Mutations in an antibody Fv modelled against a bacterial DUF882 domain-containing protein

The surface of the DUF882 domain-containing protein covered by this antibody Fv was a patchwork of short stretches of helix, strand and loop, bearing both nonpolar and charged side chains. All structures and binding outcomes described here were predicted by computer, and none was measured.

Target sequence: MGNISKNFSRAEFACHCGCGYDEVSFALASALQKLRGRIGKPIVVISGCRCAKHNRAVGGAKSSQHLRGTAADVVAPGITLFELFNHALEIPEFSRGGIGIYPGRFLHLDVRGRPARWSYGGLTFPAALAKIQIDSAPLAGFVGPQGK

Starting Fv: VH: DVQLQESGPSLVKPSQTLSLTCSVTGDSVLSGDWSWIRKFPGNRLEYMGYVMYEGFLFYNPSLKSRISITRDTSKNQYYLDLNSVTTEDTATYYCANLKKGYWGQGTLVTVSA VL: DIVLTQSPATLSVTPGNSVSLSCRASQSILKDLHWYQQKSHESPRLLIKYASTLLSGIPSRFSGSGSGTDFTLSINSVETEDFGMYFCQQDLRTPSTFGGGTKLEIK

Structure prediction before any mutation:
């Protein structure tokens, strides 16, 4: 049992710089819990909340939804990014929010309240979608920074 | 102007661990992904693995549990450890950010008794 | 793993002539094929991404074409600074793989 929903705790969303920022929005946590229910497998939050300093350090956009606690970068071990994307589209908050495809890595999901679609690596969104449909190798589990 | 520079020993004995450092200037090792690639004698290139973003790792299955990639954000460096080396691990080792097209100059590591 | 086969292994050319270098994939990689140049004692340099997109700062005599399994790097009117190794890379399927290279040398 998580402390903000059945499967999620605030600590999973904490800024990785160690500053303590973990104020994930209830809308995001609720949407992720619905997604978890659809896929029936754990969701790993790669990045949740980011303070301004950490957001700059990771190369995040100045207007990043991670600054507001309304975004998470996620994978689900055991399913492909394409499968996760299709399930995310069935969650109203994500279908009406932002979805960013990072091929070979993760999905960015947010509850910004208006659709946004993009991809990482210079691909168009349709090209990135085609790429994740073809690549059947899910990411290895999150190991965390070593020698941090 | 991002620059990557490999450093480490040029000679390693069989069964030891090959350890290399990539020093990065002009960008953060937290930003994007940072790879290790090696070129064998005969010009064959092998993609070894990466550390990405907030600490996700990928290792080529061909290297299995022998490879470890870590980083130190305070020094803006990332590292390669390759355990239990044999003479077949003799290669020029490159660090790289493939998305931006940047490679280090490479460092030749010879594995020999 | 996807195998990339480059041919010829060595290509001898007189400066001023045009050449084509081949890269063939063991299965379709769509357009996720990238070309690098590596001169002696230098780092690899990305020339072309996604089969045909020339990077900023690369001379226009370089061009790329192809999709699926067959790809070509073309150099129109080879210059002396173009001699060296050329290799292709696919990044569609994990792990990313490289071709064996083509050495472009002076005739």
């Amino acid at each position: 049992m998580g402390n903000i929903s059945k499967n999620f705790s605030r600590a999973e969303f904490a800024c990785h710089c160690g500053c303590g920022y973990d104020e994930v929005s209830f809308a995001l946590a609720s949407a992720l819990q619905k997604l978890r229910g659809r896929i029936g497998k754990p969701i790993v939050v790669i990045s949740g909340c980011r303070c301004a300093k950490h957001n700059r350090a990771v190369g995040g956009a100045k207007s990043s939804q991670h600054l507001r606690g309304t975004a998470a970068d996620v994978v689900a071990p055991g399913i492909t990014l394409f499968e996760l994307f299709n399930h995310a589209l069935e969650i109203p908050e994500f279908s009406r929010g932002g979805i960013g495809i990072y091929p070979g890595r993760f999905l960015h999901l947010d509850v910004r309240g208006r659709p946004a679609r993009w991809s990482y690596g210079g691909l168009t969104f349709p090209a990135a979608l085609a790429k994740i449909q073809i690549d059947s190798a899910p990411l290895a589990g999150f190991v965390g920074p070593q020698g941090k | 102007d991002v620059q990557l520079q490999e450093s480490g020993p040029s000679l390693v004995k069989p069964s030891q661990t090959l350890s290399l450092t990539c020093s990065v200037t002009g960008d953060s090792v937290l930003s994007g992904d940072w790879s290790w690639i090696r070129k064998f004698p005969g010009n064959r290139l092998e993609y070894m693995g990466y550390v990405m973003y907030e600490g996700f790792l990928f290792y080529n299955p061909s290297l299995k549990s022998r490879i470890s990639i870590t980083r130190d954000t305070s020094k803006n460096q990332y590292y390669l450890d390759l355990n239990s080396v044999t003479t077949e691990d003799t290669a020029t080792y490159y660090c790289a950010n493939l998305k931006k097209g940047y490679w280090g100059q490479g460092t030749l590591v010879t594995v020999s008794a | 793993d996807i195998v990339l086969t480059q041919s010829p292994a060595t290509l001898s050319v007189t400066p001023g002539n045009s050449v084509s270098l081949s890269c063939r994939a063991s299965q379709s990689i769509l357009k996720d094929l990238h070309w690098y140049q590596q001169k002696s004692h230098e780092s690899p340099r990305l020339l072309i991404k996604y089969a045909s997109t020339l990077l900023s700062g690369i001379p226009s005599r370089f061009s790329g074409s192809g999709s699926g399994t067959d790809f070509t790097l073309s150099i129109n009117s080879v210059e002396t600074e173009d001699f060296g190794m050329y290799f292709c890379q696919q990044d569609l399927r994990t792990p990313s793989t490289f071709g064996g290279g083509t050495k472009l040398e002076i005739k």

Numbering runs sequentially along each chain, without an antibody scheme. Binder residues are labelled heavy or light, and unlabelled residues belong to the target.

Round 1 put leucine in place of both heavy Phe56, which lay against Ile46, Val75, Leu139 and Phe142, and heavy Lys99, which touched Tyr120 and sat near Lys131. The pair was favored by the calculation and became the running best. Heavy Leu56 met Arg105, Phe106 and Phe142, and heavy Leu99 met Tyr120 and Gly121. Relief of repulsion between the two lysines may have helped, although neither mutation was tested alone.

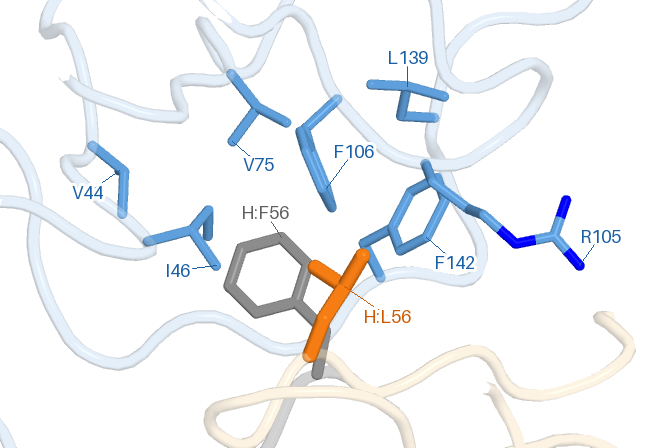
Leucine (orange) in place of heavy Phe56 (gray), with target residues in blue, including Ile46, Arg105, Phe106 and Phe142. In every panel, a dashed line is a polar contact in that particular model; only those that persist from model to model count as bonds in the text.

Round 2 tried histidine in place of heavy Leu56, the neighbor of Arg105, Phe106 and Phe142. The calculation disfavored it. The histidine lost contact with Phe106, and a distant hydrogen bond from light Thr94 to Asp135 also disappeared. A polar ring probably suited this largely nonpolar patch less well than leucine.

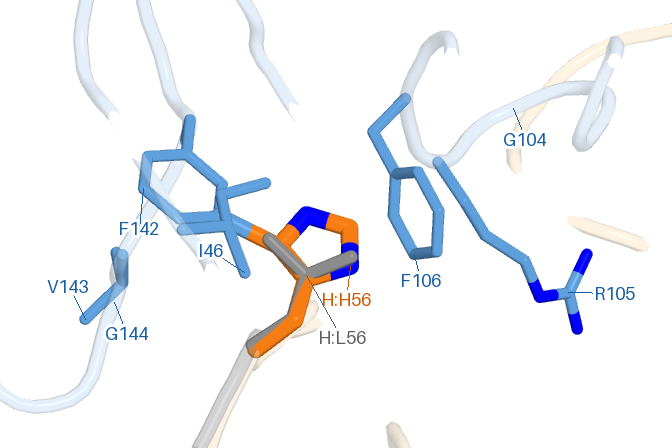
Histidine in place of heavy Leu56, shown with Arg105, Phe106 and Phe142.

Round 3 combined glycine in place of heavy Ser31, which grazed Ala57, Val58 and Gly59, with arginine in place of light Tyr50, which touched Leu123 and hydrogen-bonded to the Gly121 backbone. The calculation was indifferent, and the running best stood. The glycine remained peripheral, and the arginine kept the Leu123 contact without the hydrogen bond, suggesting that this bond was dispensable.

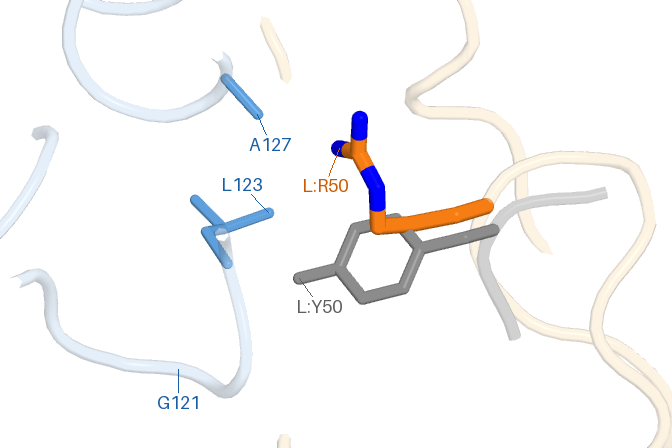
Arginine in place of light Tyr50, shown with Gly121 and Leu123.

Round 4 introduced histidine in place of heavy Phe58, alanine in place of light Leu30, and leucine in place of light Arg93. The old residues had rested on Phe142, rested on Ile134, and brushed Ile134 and Asp135, respectively. This set was strongly disfavored. The histidine shifted to Gly141, the alanine made no lasting contact, and the leucine lay against Asp135. The salt bridge from light Asp91 to Lys131 and a hydrogen bond from light Thr94 to Asp135 were lost, so a loosened light-chain grip was a plausible cause.

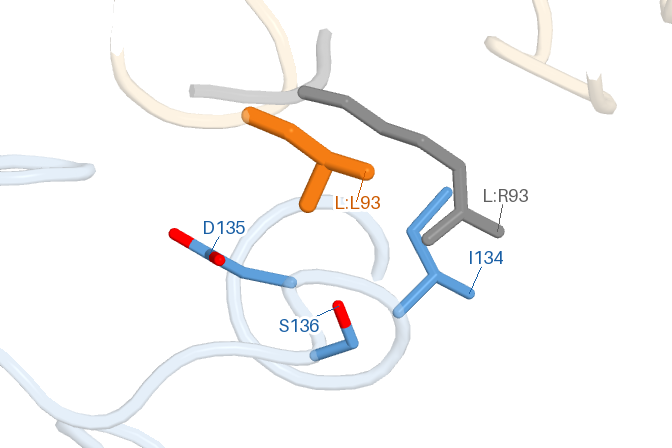
Leucine in place of light Arg93, shown with Ile134 and Asp135.

In round 5, glutamate went in place of heavy Asp33, which formed a salt bridge with Arg105 and a hydrogen bond with Tyr120. Favored by the calculation, it joined the running best. Glutamate kept the same partners, so the contacts alone did not explain the gain. Its extra methylene may have let the carboxylate reach them more comfortably.

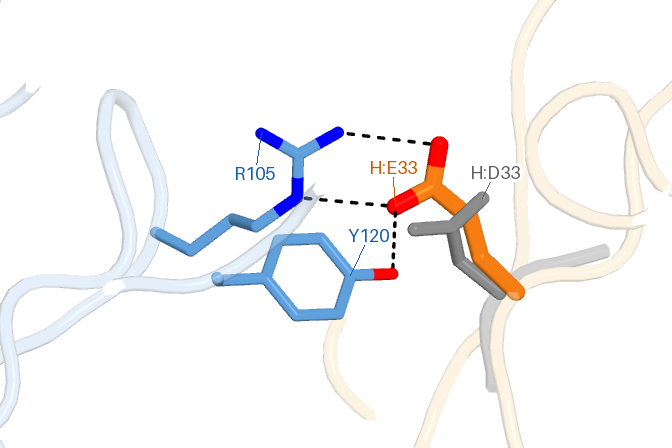
Glutamate in place of heavy Asp33, shown with Arg105 and Tyr120.

Round 6 tested isoleucine in place of light Leu92, which leaned on Lys131 and Ile134. It was neither favored nor disfavored and was not kept. Isoleucine touched the same residues, as might be expected of an equally large, nonpolar isomer.

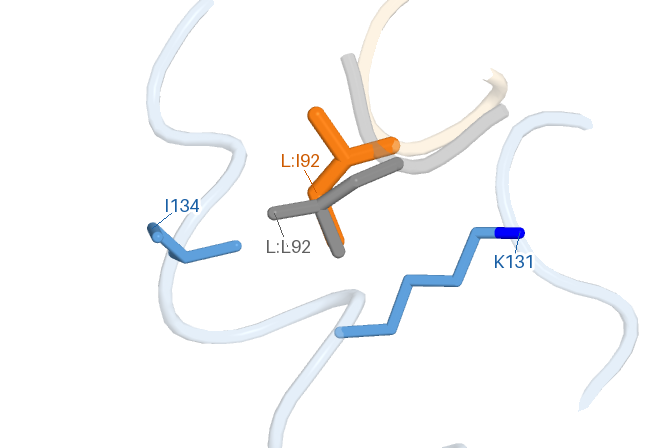
Isoleucine in place of light Leu92, shown with Lys131 and Ile134.

Round 7 put arginine in place of light Thr94, a hydrogen-bonding partner of Asp135. The calculation rated the two about equally, and threonine stayed. Arginine formed a salt bridge with Asp135 and hydrogen bonds to the backbones of Gly104 and Ala137. The cost of immobilizing a long, flexible side chain may have offset these additions.

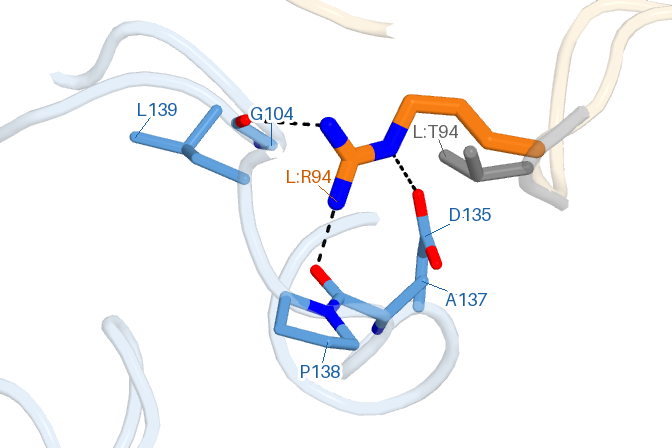
Arginine in place of light Thr94, shown with Gly104, Asp135 and Ala137.

Round 8 paired tyrosine in place of heavy Gly55, which skimmed Gly144 and Gln146, with phenylalanine in place of light Leu30, which lay on Ile134. The calculation disfavored the result. The tyrosine reached His16, Gly144 and Pro145, and the phenylalanine still met Ile134. These contacts gave no clear reason for the decline.

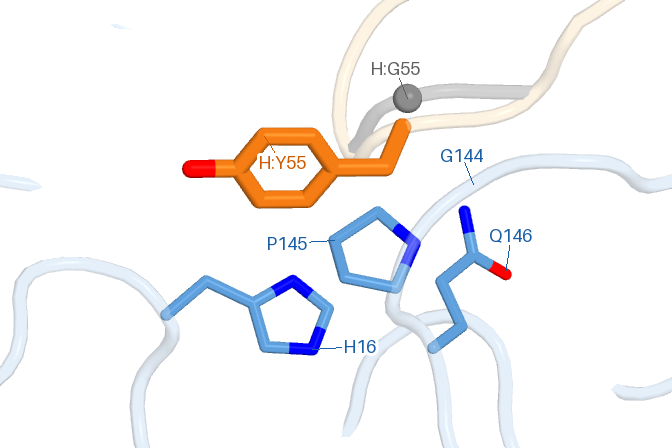
Tyrosine in place of heavy Gly55, shown with His16, Gly144 and Pro145.

Round 9 brought glutamine in place of heavy Tyr50, loosely adjacent to Gly104 and Arg105, and threonine in place of heavy Leu57, which covered Gly141, Val143 and Gln146 and shared a backbone hydrogen bond with Phe142. The pair was heavily disfavored. Glutamine only grazed Arg105, while threonine made a backbone bond with Val143 but lacked the leucine's packing. Losing two large, mostly nonpolar side chains may have left this region poorly supported.

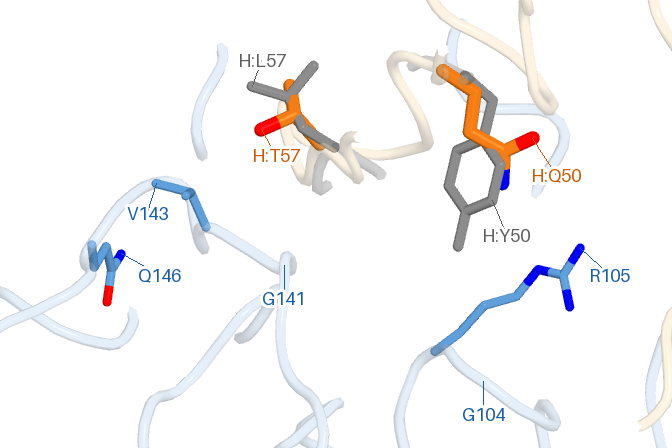
Threonine in place of heavy Leu57 and glutamine in place of heavy Tyr50, shown with Arg105, Gly141 and Val143.

Round 10 placed leucine in place of heavy Tyr59, which scarcely reached Gly141. The calculation showed no real preference, leaving the running best unchanged. Leucine had no steady partner, consistent with a position at the margin of the interface.

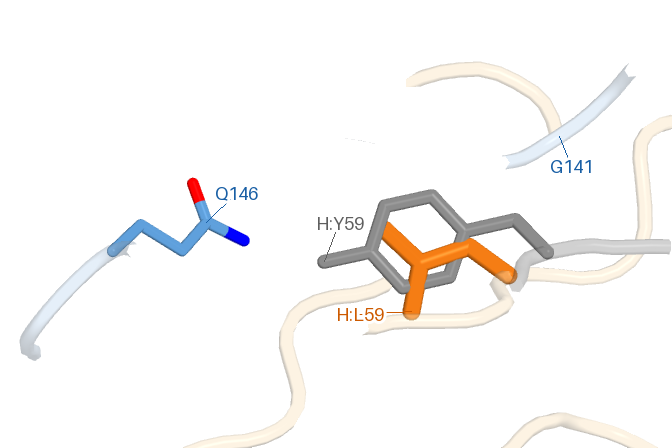
Leucine in place of heavy Tyr59, shown with Gly141 and Gln146.

Round 11 introduced leucine in place of heavy Tyr53, lysine in place of heavy Gly55, and phenylalanine in place of light Tyr50. Heavy Tyr53 had touched Ser47, Val58 and Phe106 and hydrogen-bonded to Arg50 and Asp73. Heavy Gly55 had skimmed Gly144 and Gln146, and light Tyr50 had engaged Gly121 and Leu123. The calculation favored the trio, and all three entered the running best. The leucine retained only Phe106, the lysine lay along Phe142 and Val143 with a backbone hydrogen bond to the latter, and the phenylalanine covered Gly122 and Leu123. Heavy Tyr50 also gained a hydrogen bond to Arg105 and contact with Ala140. A closer fit to the target loop around Phe142 may have outweighed the lost polar bonds, but no single mutation could be credited.

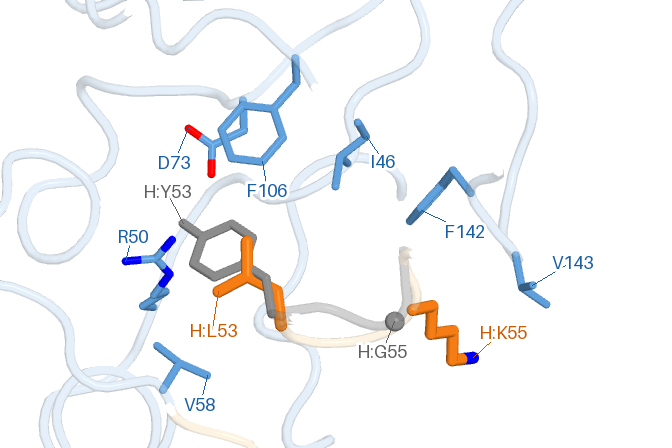
Leucine in place of heavy Tyr53 and lysine in place of heavy Gly55, shown with Arg50, Asp73, Phe106, Phe142 and Val143.

Round 12 used methionine in place of heavy Glu33, the partner of Arg105 and Tyr120, and tryptophan in place of light Arg93, then hydrogen-bonded to the Ile134 backbone. The calculation strongly disfavored them and could not position the Fv reliably. Methionine cannot form a salt bridge, which offered one explanation, though the bulky tryptophan could also have been responsible.

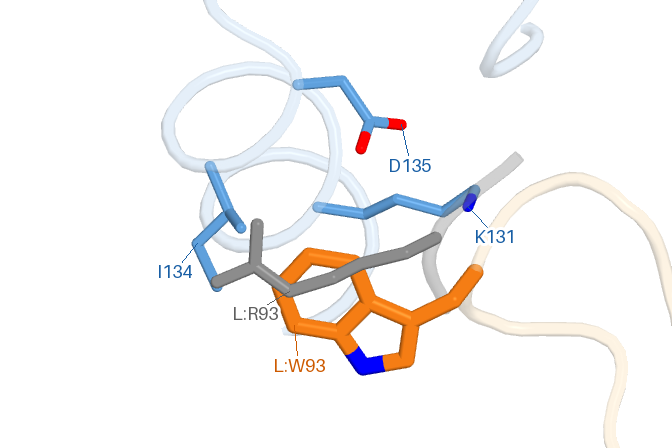
Tryptophan in place of light Arg93, shown with Lys131, Ile134 and Asp135.

Round 13 put arginine in place of heavy Met52, which rested on Arg105 and Tyr120; valine in place of heavy Leu57, backbone-bonded to Gly141; and alanine in place of light Thr94, which engaged Asp135 and Ala137. The combination was sharply disfavored, and no dependable binding arrangement emerged. A positive charge beside Arg105 and removal of the threonine hydroxyl were both possible causes.

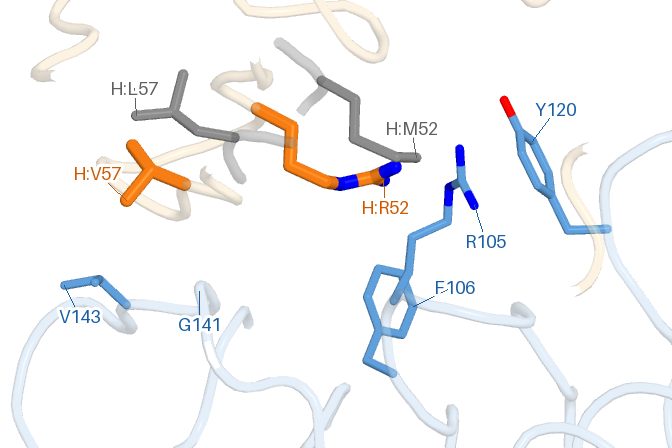
Arginine in place of heavy Met52 and valine in place of heavy Leu57, shown with Arg105, Tyr120 and Gly141.

Round 14 tried histidine in place of light Thr94, which hydrogen-bonded to Asp135 and touched Ala137. This was disfavored by the calculation. Histidine merely brushed Gly104, Arg105 and Ala137, and light Asp91 lost its salt bridge with Lys131. Since both threonine and arginine had engaged Asp135, failure to do so probably mattered.

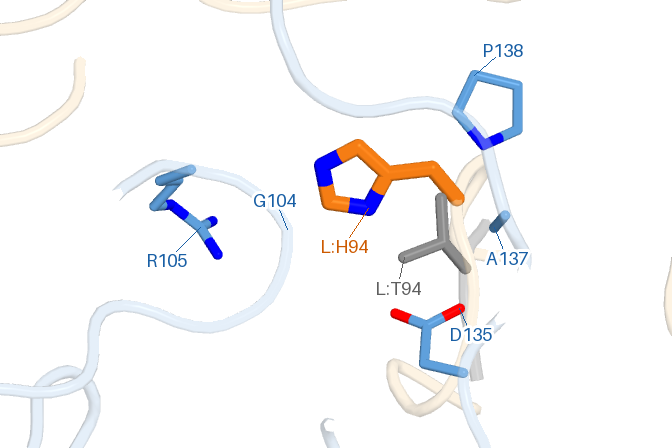
Histidine in place of light Thr94, shown with Gly104, Arg105, Asp135 and Ala137.

Round 15 combined leucine in place of heavy Ser31, at the fringe of Ala57, Val58 and Gly59, with lysine in place of light Arg93, bonded to the Ile134 backbone. The calculation disfavored this by a wide margin. The leucine met Val58, and the lysine touched Ile134 without the hydrogen bond. Heavy Tyr50 lost its bond to Arg105 and its contact with Ala140, and heavy Lys55 left Phe142, hinting at a wider shift in the fit.

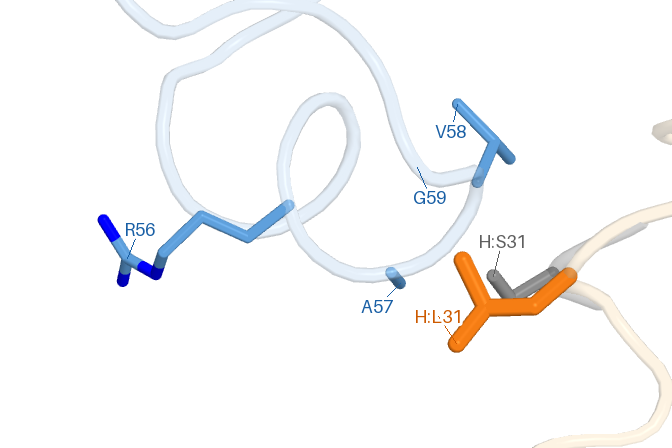
Leucine in place of heavy Ser31, shown with Ala57, Val58 and Gly59.

Round 16 brought arginine in place of heavy Ser31, still beside Ala57, Val58 and Gly59; valine in place of heavy Lys55, which held Phe142 and Val143; and valine in place of light Leu30, by then only grazing Ala130 and Ile134. The set was disfavored. Arginine bonded to the Arg56 backbone and lay on Val58 and Gly59, the heavy valine kept the lysine's contacts, and the light valine remained marginal. Heavy Leu56, however, lost Ala140 and Phe142, which may have cost more than the arginine added.

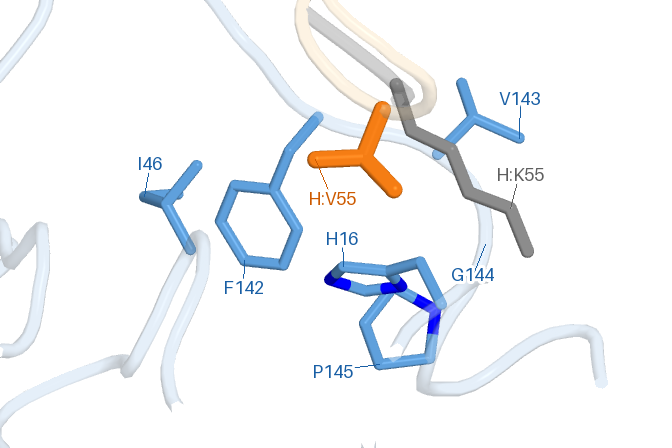
Valine in place of heavy Lys55, shown with Phe142 and Val143.

Round 17 tested threonine in place of heavy Leu30, tyrosine in place of heavy Met52, and tyrosine in place of light Leu92. These had contacted Ala57 and Val58, Arg105 and Tyr120, and Lys131, respectively. Strongly disfavored by the calculation, the variant yielded no trustworthy complex. Crowding by the rings or loss of the heavy leucine's packing might have contributed, but there were no contacts to check.

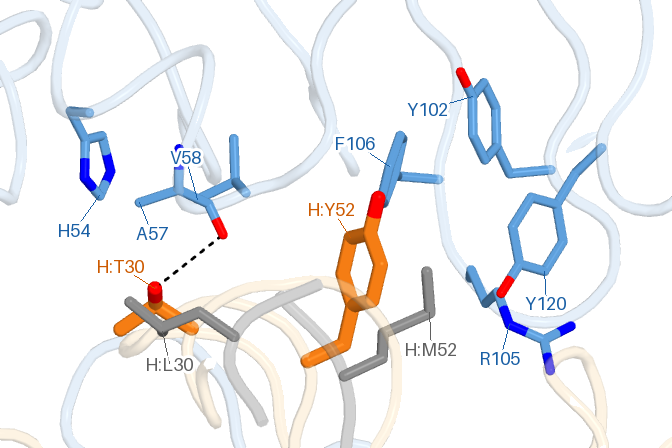
Tyrosine in place of heavy Met52 and threonine in place of heavy Leu30, shown with Ala57, Val58, Arg105 and Tyr120.

The best design overall came from round 11 and carried heavy Glu33, Leu53, Lys55, Leu56 and Leu99 with light Phe50. The calculation favored it strongly over the starting Fv and modelled its interface with confidence.

Final Fv: VH: DVQLQESGPSLVKPSQTLSLTCSVTGDSVLSGEWSWIRKFPGNRLEYMGYVMLEKLLFYNPSLKSRISITRDTSKNQYYLDLNSVTTEDTATYYCANLLKGYWGQGTLVTVSA VL: DIVLTQSPATLSVTPGNSVSLSCRASQSILKDLHWYQQKSHESPRLLIKFASTLLSGIPSRFSGSGSGTDFTLSINSVETEDFGMYFCQQDLRTPSTFGGGTKLEIK

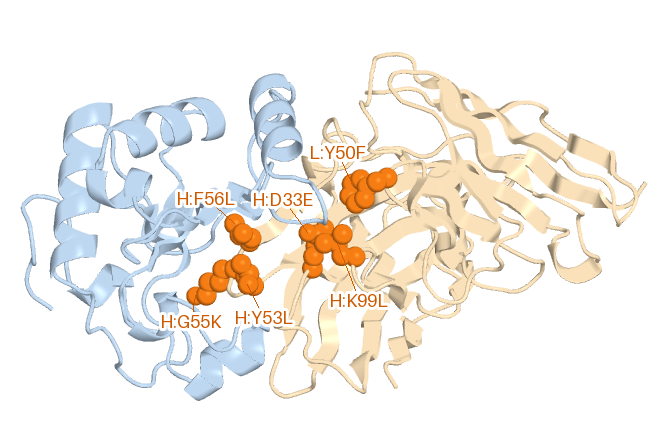
The whole final complex, with the target pale blue, the binder pale orange, and side chains that differ from the start as orange spheres.

The predictions favored a binder that surrounded Arg105 with an acid at heavy 33, preferably glutamate, together with heavy Tyr50 and Met52. They favored leucine over histidine at heavy 56, against Phe106 and Phe142, flanked by heavy Lys55 and Leu57 making backbone hydrogen bonds to the target loop. Nonpolar side chains at heavy 30, 53 and 99 and light 50 covered Val58, Phe106, Tyr120 and Leu123, respectively, while heavy Glu54 bonded to His54. In the light chain, Asp32 and Asp91 paired with Lys131, position 92 accepted leucine or isoleucine, and position 94 did best with a side chain able to engage Asp135.

The predictions argued against histidine at heavy 56 or light 94. With less certainty, since these mutations came in groups, they also argued against removing the acid at heavy 33, replacing heavy Met52 or light Arg93, shrinking heavy Leu57, or enlarging heavy Ser31. Additional contacts alone were no guarantee of better predicted binding.